The target is Toxin Y4kP from Hyphomicrobiales: MSDRRIRWTLRALRRLDEIGAHIEQDNPAAAARVISRIVSAADMLVEQPAIGRVGRIKGTREAVLSDISYIIAYRVGRDIEILTIIHTSRRWPSAL

The starting binder is a nanobody, numbered sequentially along its chain: QVQLVESGGGLVQTGDSLRLSCAASGRIFSFMVKGWFRQAPGKERELVAAITRDGLTTYYADFAKGRFTISRDNAKNMLYLRMSSLKPEDTAVYYCAAGLKADGVDYEDNYNYWGQGTQVTVSS

Predicted complex (target, then binder):
Amino acid sequence: MSDRRIRWTLRALRRLDEIGAHIEQDNPAAAARVISRIVSAADMLVEQPAIGRVGRIKGTREAVLSDISYIIAYRVGRDIEILTIIHTSRRWPSAL
Amino acid sequence: QVQLVESGGGLVQTGDSLRLSCAASGRIFSFMVKGWFRQAPGKERELVAAITRDGLTTYYADFAKGRFTISRDNAKNMLYLRMSSLKPEDTAVYYCAAGLKADGVDYEDNYNYWGQGTQVTVSS
Repeated sequence: MSDRRIRWTLRALRRLDEIGAHIEQDNPAAAARVISRIVSAADMLVEQPAIGRVGRIKGTREAVLSDISYIIAYRVGRDIEILTIIHTSRRWPSAL
Repeated sequence: QVQLVESGGGLVQTGDSLRLSCAASGRIFSFMVKGWFRQAPGKERELVAAITRDGLTTYYADFAKGRFTISRDNAKNMLYLRMSSLKPEDTAVYYCAAGLKADGVDYEDNYNYWGQGTQVTVSS
């Protein structure tokens, strides 16, 4: 039996690190909570791949984490591909 | 952006203890599966020990059980490997590695970042 897995793109990994580093400047404990929240939410997409809305970019979906103001942009295929993490106040990328 | 740097290797005698350290840049390291791998001359790289993202579960290769201890310090962004009762067979380059994938802790392809390695040499 083939298991669906999470694949983190290089862009998504860089975004996680940027988010953590940015928040940590003012509040290290908040950085840990936000990163943990994002990673946990991404892990749950294996179980519920369709829980996110249809994304603004063709072929993508968006899991909205309104409690922390972040959106996980992802693609559902053989695996769940995490494309990037976007703060809700930032301009949406033109391509993923 | 995550960079891993190992230290603490060296030349020791059979029966000695040694502690390896891995210093990481980038805060995401604290949320990753972390592991130590080793590669002896002429052999494939193999898992020594790993610790899960939440830090609650550790894994050890059979040769390491009872002799080696993996630990982490999230505040300092560090990973450690305490090695005791060292044998000549433990001679290898030891690598720090980190990844976001939760499964297959012994599969090196699941790790996103790797250090350059530190040499441990155990003489008879």

All structures and binding effects described here are computed predictions, not measurements.

The first mutant is Gly26Tyr, in the binder's CDR1, where glycine only grazes the target's Asp17. It is predicted to bind about as tightly as the starting design and is not kept. Tyrosine rests against Asp17, but an aromatic ring probably gains little from a charged surface.

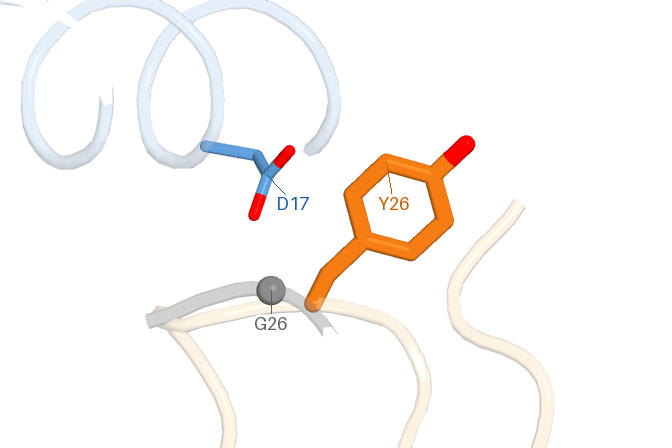
Gly26Tyr beside target Asp17, with the old side chain gray, the new one orange and target residues blue. Throughout, dashed lines are the polar contacts of just the one model drawn; a bond that most other predictions lack is treated as absent in the text.

Leu100Ile alters a CDR3 leucine that lies against the target's Trp8 and Leu13. Predicted binding is essentially unchanged, so leucine stays. Isoleucine keeps those contacts and reaches target Val39, while binder Lys101 comes near the like-charged target Arg5. This hydrophobic patch seems to accept either aliphatic shape.

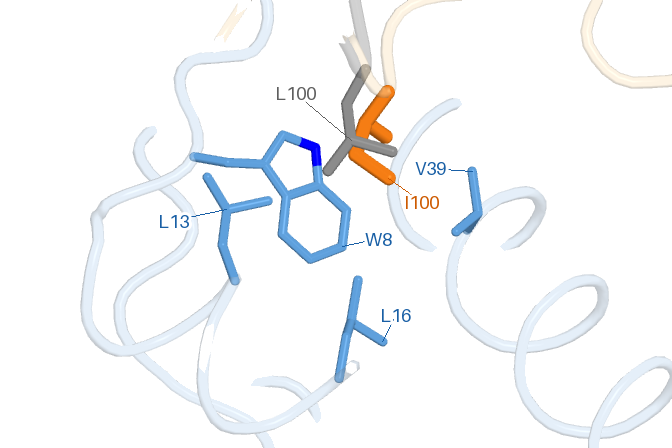
Leu100Ile with target Trp8, Leu13, Leu16 and Val39.

Leu100Phe puts an aromatic ring in place of the same leucine, next to target Trp8 and Leu13. This mutant is predicted to bind more weakly and is dropped. Its position on the target is uncertain, but since isoleucine is tolerated, the larger, rigid ring may simply fit poorly.

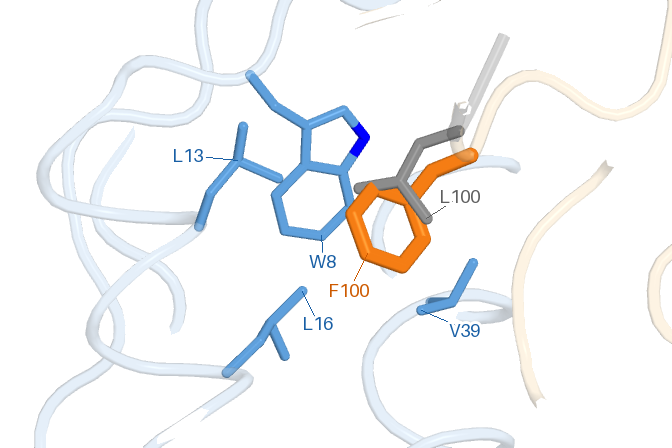
Leu100Phe with target Trp8, Leu13, Leu16 and Val39.

Arg27Gln+Ile28Leu changes neighbors in CDR1. Arg27 has a backbone hydrogen bond to target Asp17 and a salt bridge with Glu24, while Ile28 touches target Leu16 and Asp17. Weaker binding is predicted, and the starting design remains the best so far. No reliable binding geometry emerges. Glutamine cannot form the salt bridge, but this mutant alone cannot separate the two edits.

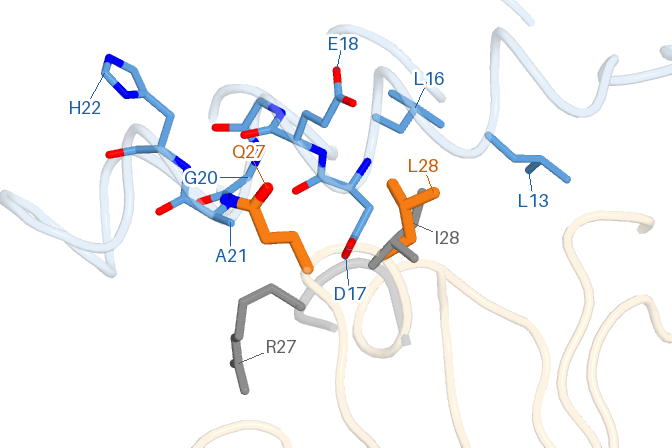
Arg27Gln+Ile28Leu laid onto the earlier design's pose, with target residues including Leu13, Leu16, Asp17, Gly20 and Ala21.

In CDR2, Arg53Asn replaces an arginine that brushes the target's Val39 and Asp43. The mutant is predicted to bind about equally well and is set aside. Asparagine makes no lasting contact, which suggests that the arginine contributes little in this design.

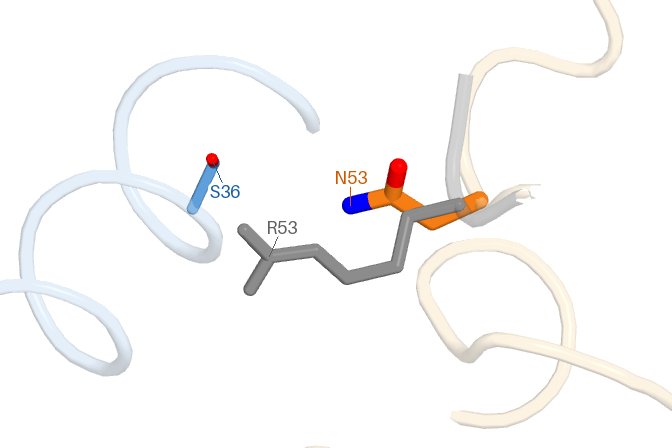
Arg53Asn near target Ser36, with the old binder laid onto the new pose.

Arg27Lys swaps one basic side chain for another at the position that contacts target Asp17 and Glu24. Predicted binding holds steady, and arginine is retained. Lysine preserves the backbone hydrogen bond and the salt bridge, and also lies against Glu24. A positive charge on a long side chain appears to be what this acidic stretch of helix needs.

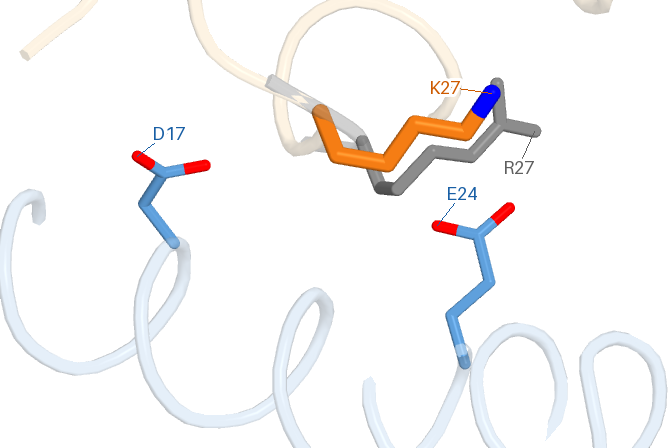
Arg27Lys with target Asp17 and Glu24.

Ile28Leu is next made alone, at the residue touching target Leu16 and Asp17. It is predicted to bind more tightly and becomes the best design so far. Leucine keeps those contacts and adds target Ile35, perhaps because branching farther from the backbone gives it a better reach. Binder Arg27 also rearranges: its own backbone bond to Asp17 gives way to a hydrogen bond to that residue's backbone, and it gains a salt bridge with Asp17 and contact with target Gly20. The result points to glutamine as the liability in Arg27Gln+Ile28Leu.

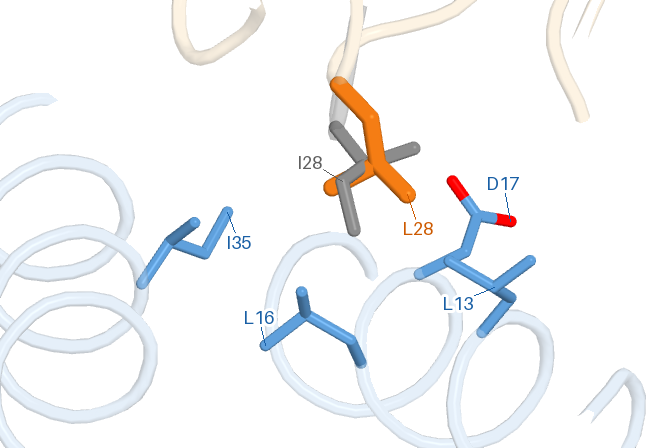
Ile28Leu with target Leu13, Leu16, Asp17 and Ile35.

Arg27Asn+Tyr107Leu edits two loops. Arg27 now bridges to target Asp17 and Glu24 and lies across Gly20 and Ala21, while Tyr107 in CDR3 leans on target Arg5. The pair is predicted to bind far more weakly and is discarded. It cannot be placed on the target with confidence. Short, neutral asparagine would forfeit the salt bridges, a plausible cause, though the tyrosine edit may contribute.

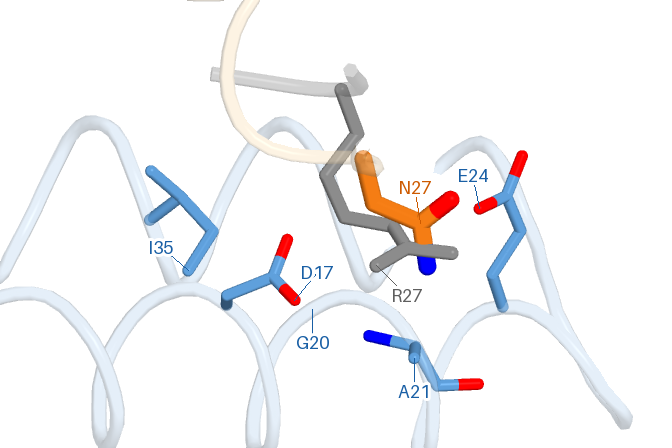
Arg27Asn with target Asp17, Gly20, Ala21, Glu24 and Ile35.

Tyr107Arg replaces only the tyrosine resting on target Arg5. The prediction is for weaker binding, so tyrosine stays. The new arginine sits close to Arg5, and binder Lys101 no longer packs against that residue. Repulsion between positive charges is the likely cost.

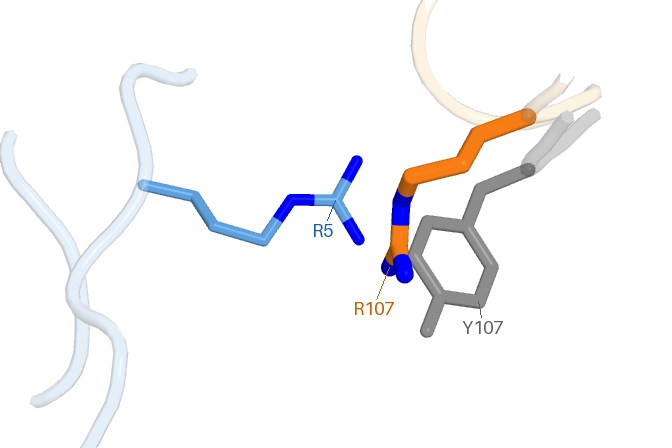
Tyr107Arg beside target Arg5.

Asn110Ser shortens a CDR3 residue that makes only glancing contact with target Arg5. This mutant is predicted to bind more tightly and is carried forward with Ile28Leu. Serine is just as marginal to Arg5, so the contacts do not explain the gain.

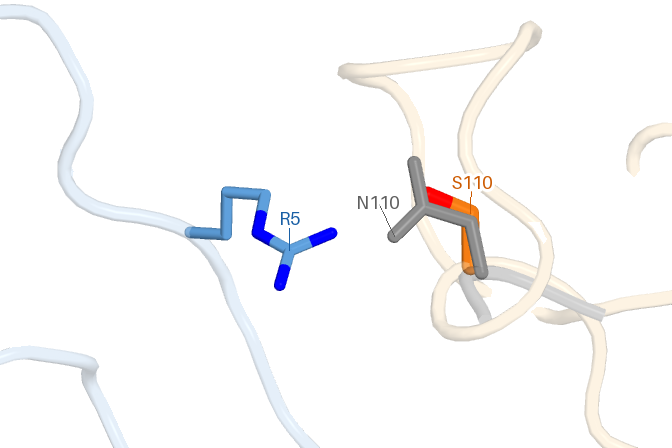
Asn110Ser beside target Arg5.

Asp103Gly removes a CDR3 side chain at the fringe of target Arg4, Arg5 and Val46. Predicted binding barely moves, and the edit is not adopted on its own. Glycine has no persistent target contact, binder Leu100 reaches target Val39, and binder Lys101 loses its close approach to the charge of Arg5. The aspartate seems dispensable.

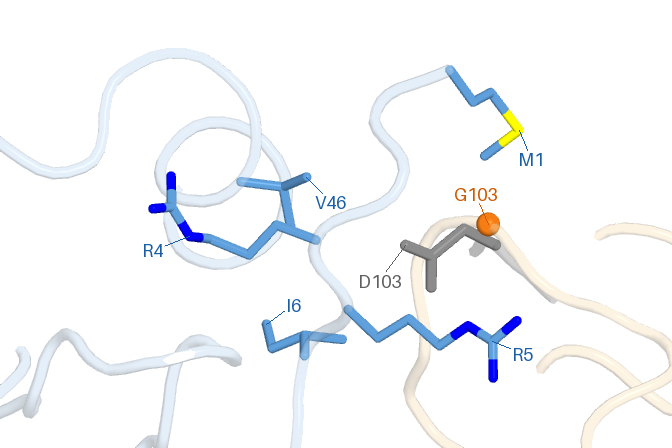
Asp103Gly with target Met1, Arg4, Arg5, Ile6 and Val46.

Lys101Leu+Asp103Gly combines removal of that peripheral aspartate with a second CDR3 edit. Lys101 lies against target Ile6 and hydrogen-bonds to its backbone, but sits near the positive Arg5. The mutant is predicted to bind far more tightly, and both edits enter the best design so far. Leu101 only skims Ile6, and Gly103 has no stable contact. Elsewhere, binder Gln1 meets target Arg14 and binder Leu100 meets target Val39, while binder Asp109 loses a salt bridge with Arg5.

Because Asp103Gly alone is neutral, the leucine appears to make the difference, at least alongside glycine. Removing a positive charge near Arg5 may help, but Asp103Gly alone also relieves that close approach, so the contacts do not fully explain the gain.

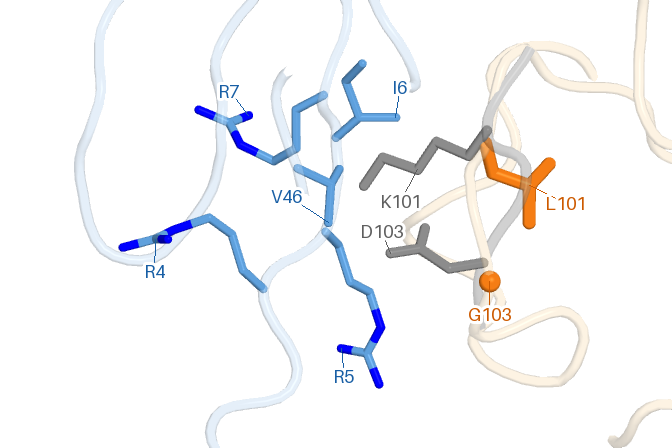
Lys101Leu+Asp103Gly with target Arg4, Arg5, Ile6, Arg7 and Val46.

Gly55Asp+Ala102Thr changes a CDR2 glycine with no regular target contact and a CDR3 alanine that rests on target Asp43. No real change in binding is predicted, and neither edit is kept. Asp55 stays clear of the target, while Thr102 hydrogen-bonds to Asp43. That bond may do little more than replace bonds to water.

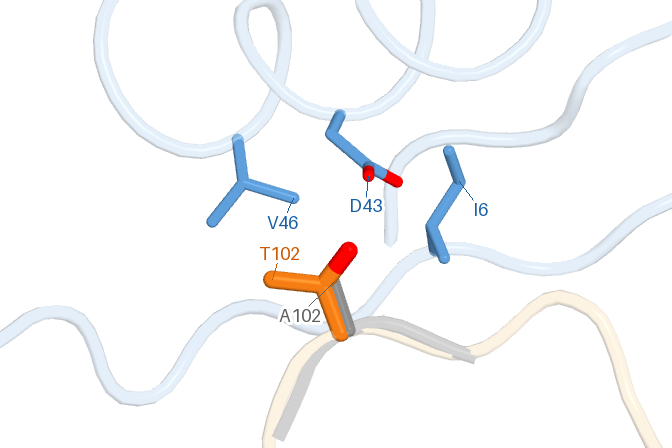
Ala102Thr with target Ile6, Asp43 and Val46.

Lys34Val+Tyr107Leu alters a CDR1 lysine that does not engage the target and the tyrosine on target Arg5. The mutant is predicted to bind much as before and is passed over. Val34 remains out of contact, and Leu107 still lies against Arg5. Binder Ala102 gains packing and a backbone-to-backbone hydrogen bond with target Ile6, and binder Asp109 regains its salt bridge with Arg5. Leucine thus seems acceptable at 107 in this setting, which casts more suspicion on asparagine in Arg27Asn+Tyr107Leu.

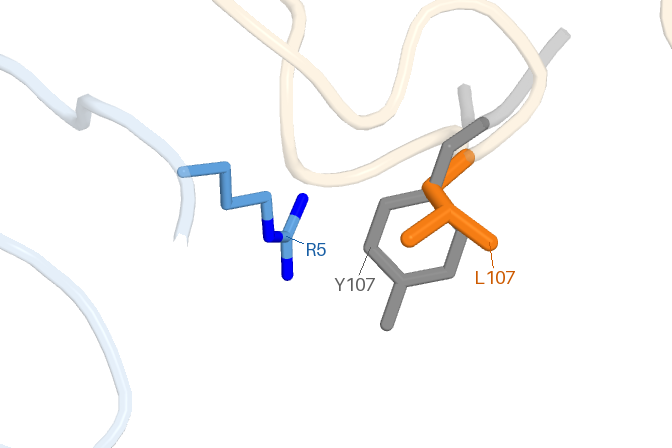
Tyr107Leu beside target Arg5.

Leu28Ala+Ala102Met shrinks the leucine touching target Leu16, Asp17 and Ile35, and enlarges the alanine on target Asp43. Predicted binding is far weaker, and the pair is rejected. The binder shifts: Ala28 just grazes target Glu24, Met102 lands on target Trp8, and binder Phe31 moves onto target Gly20, Ala21 and Glu24. Binder Arg27 loses its hydrogen bond to the Asp17 backbone, and Gln1 leaves target Arg14 and Asp17. Either a lost hydrophobic anchor at 28 or excess bulk at 102 could be responsible.

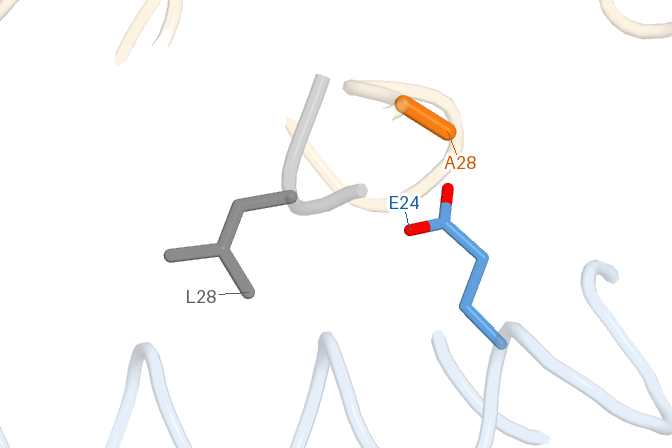
Leu28Ala near target Glu24, with the old binder laid onto the new pose.

Val33Ser changes a CDR1 valine that has no sustained contact with the target. It is predicted to bind about as tightly, and valine stays. Serine makes no steady contact either, consistent with a position outside the interface.

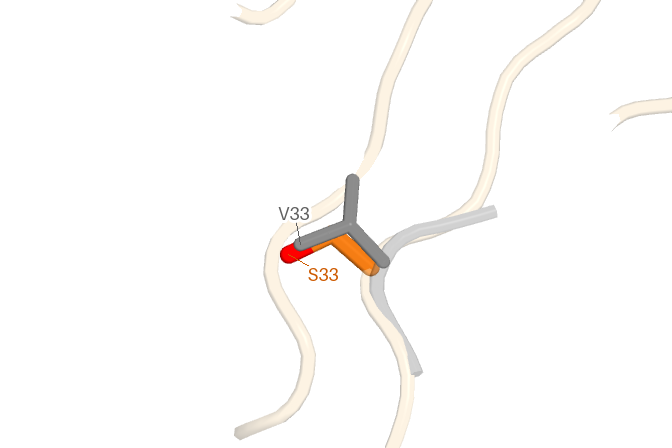
Val33Ser, with no target residue close enough to be drawn.

Arg27Met replaces the arginine that bridges target Asp17 and Glu24, bonds to the Asp17 backbone and covers Gly20 and Ala21. This mutant is predicted to bind more weakly and is not kept. Methionine retains only the contact with Gly20, and binder Gln1 comes away from target Arg14 and Asp17. Length without charge seems insufficient, in keeping with the lysine, glutamine and asparagine mutants.

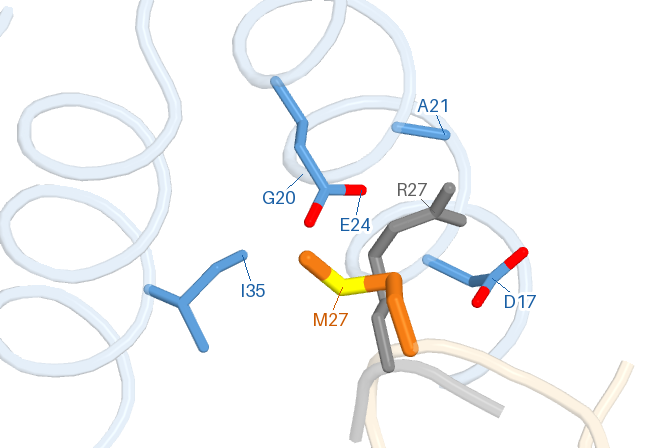
Arg27Met with target Asp17, Gly20, Ala21, Glu24 and Ile35.

Thr52Val+Ala102Ser edits a CDR2 threonine without consistent target contact and the alanine beside target Asp43. Predicted binding is comparable, leaving the best design so far in place. Val52 does not engage the target, Ser102 rests on target Ile6, and binder Gln1 loses target Arg14 and Asp17. Small residues seem interchangeable at 102, and the Gln1 contacts appear expendable.

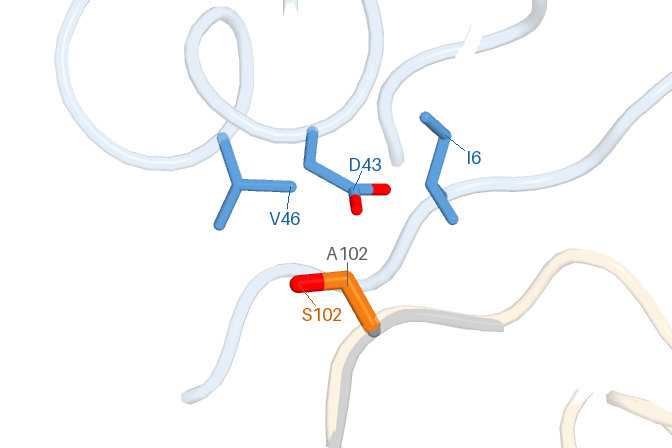
Ala102Ser with target Ile6, Asp43 and Val46.

The best design overall carries Ile28Leu+Lys101Leu+Asp103Gly+Asn110Ser and is predicted to bind far more tightly than the start, with a confidently modelled interface. Its sequence is: QVQLVESGGGLVQTGDSLRLSCAASGRLFSFMVKGWFRQAPGKERELVAAITRDGLTTYYADFAKGRFTISRDNAKNMLYLRMSSLKPEDTAVYYCAAGLLAGGVDYEDSYNYWGQGTQVTVSS

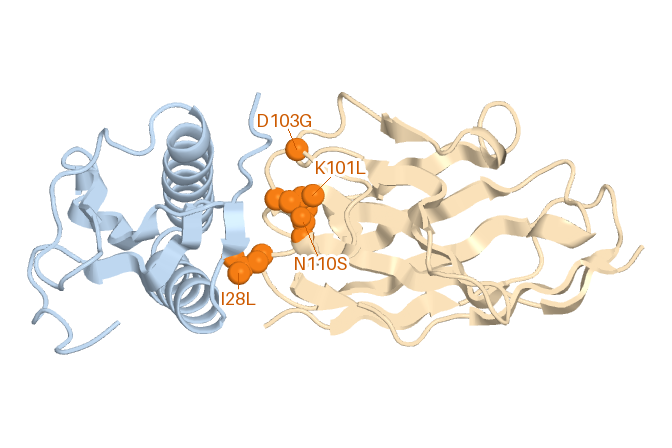
The final complex, with the target pale blue, the binder pale orange and side chains that differ from the start as orange spheres.

Against this target, the predictions favor a long, positive side chain at binder position 27, facing the helical Asp17 and Glu24. Arginine serves, as does lysine in the starting design, whereas every mutant with a neutral residue there is predicted to bind more weakly. Hydrophobic contacts carry much of the remaining interface. Leucine is preferred to isoleucine at 28, where it reaches target Leu16 and Ile35. Position 100 suits leucine or isoleucine, rather than phenylalanine, against target Trp8, Leu13 and Val39. Binder Phe31 lies on target Ala32, Ile35 and Ser36, and binder Asn112 and Tyr113 on target Leu13, though none of these is varied.

Around target Arg5, the predictions favor uncharged binder residues: leucine at 101 together with glycine at 103, tyrosine or leucine at 107, and serine at 110. Near target Asp43, small residues are tolerated at 102, and binder Arg53 forms a salt bridge in the final model, although replacing it in the starting design has little predicted effect. The changes to avoid are removing the charge at 27, placing an aromatic ring at 100, adding positive charge beside Arg5, and shrinking 28 while enlarging 102.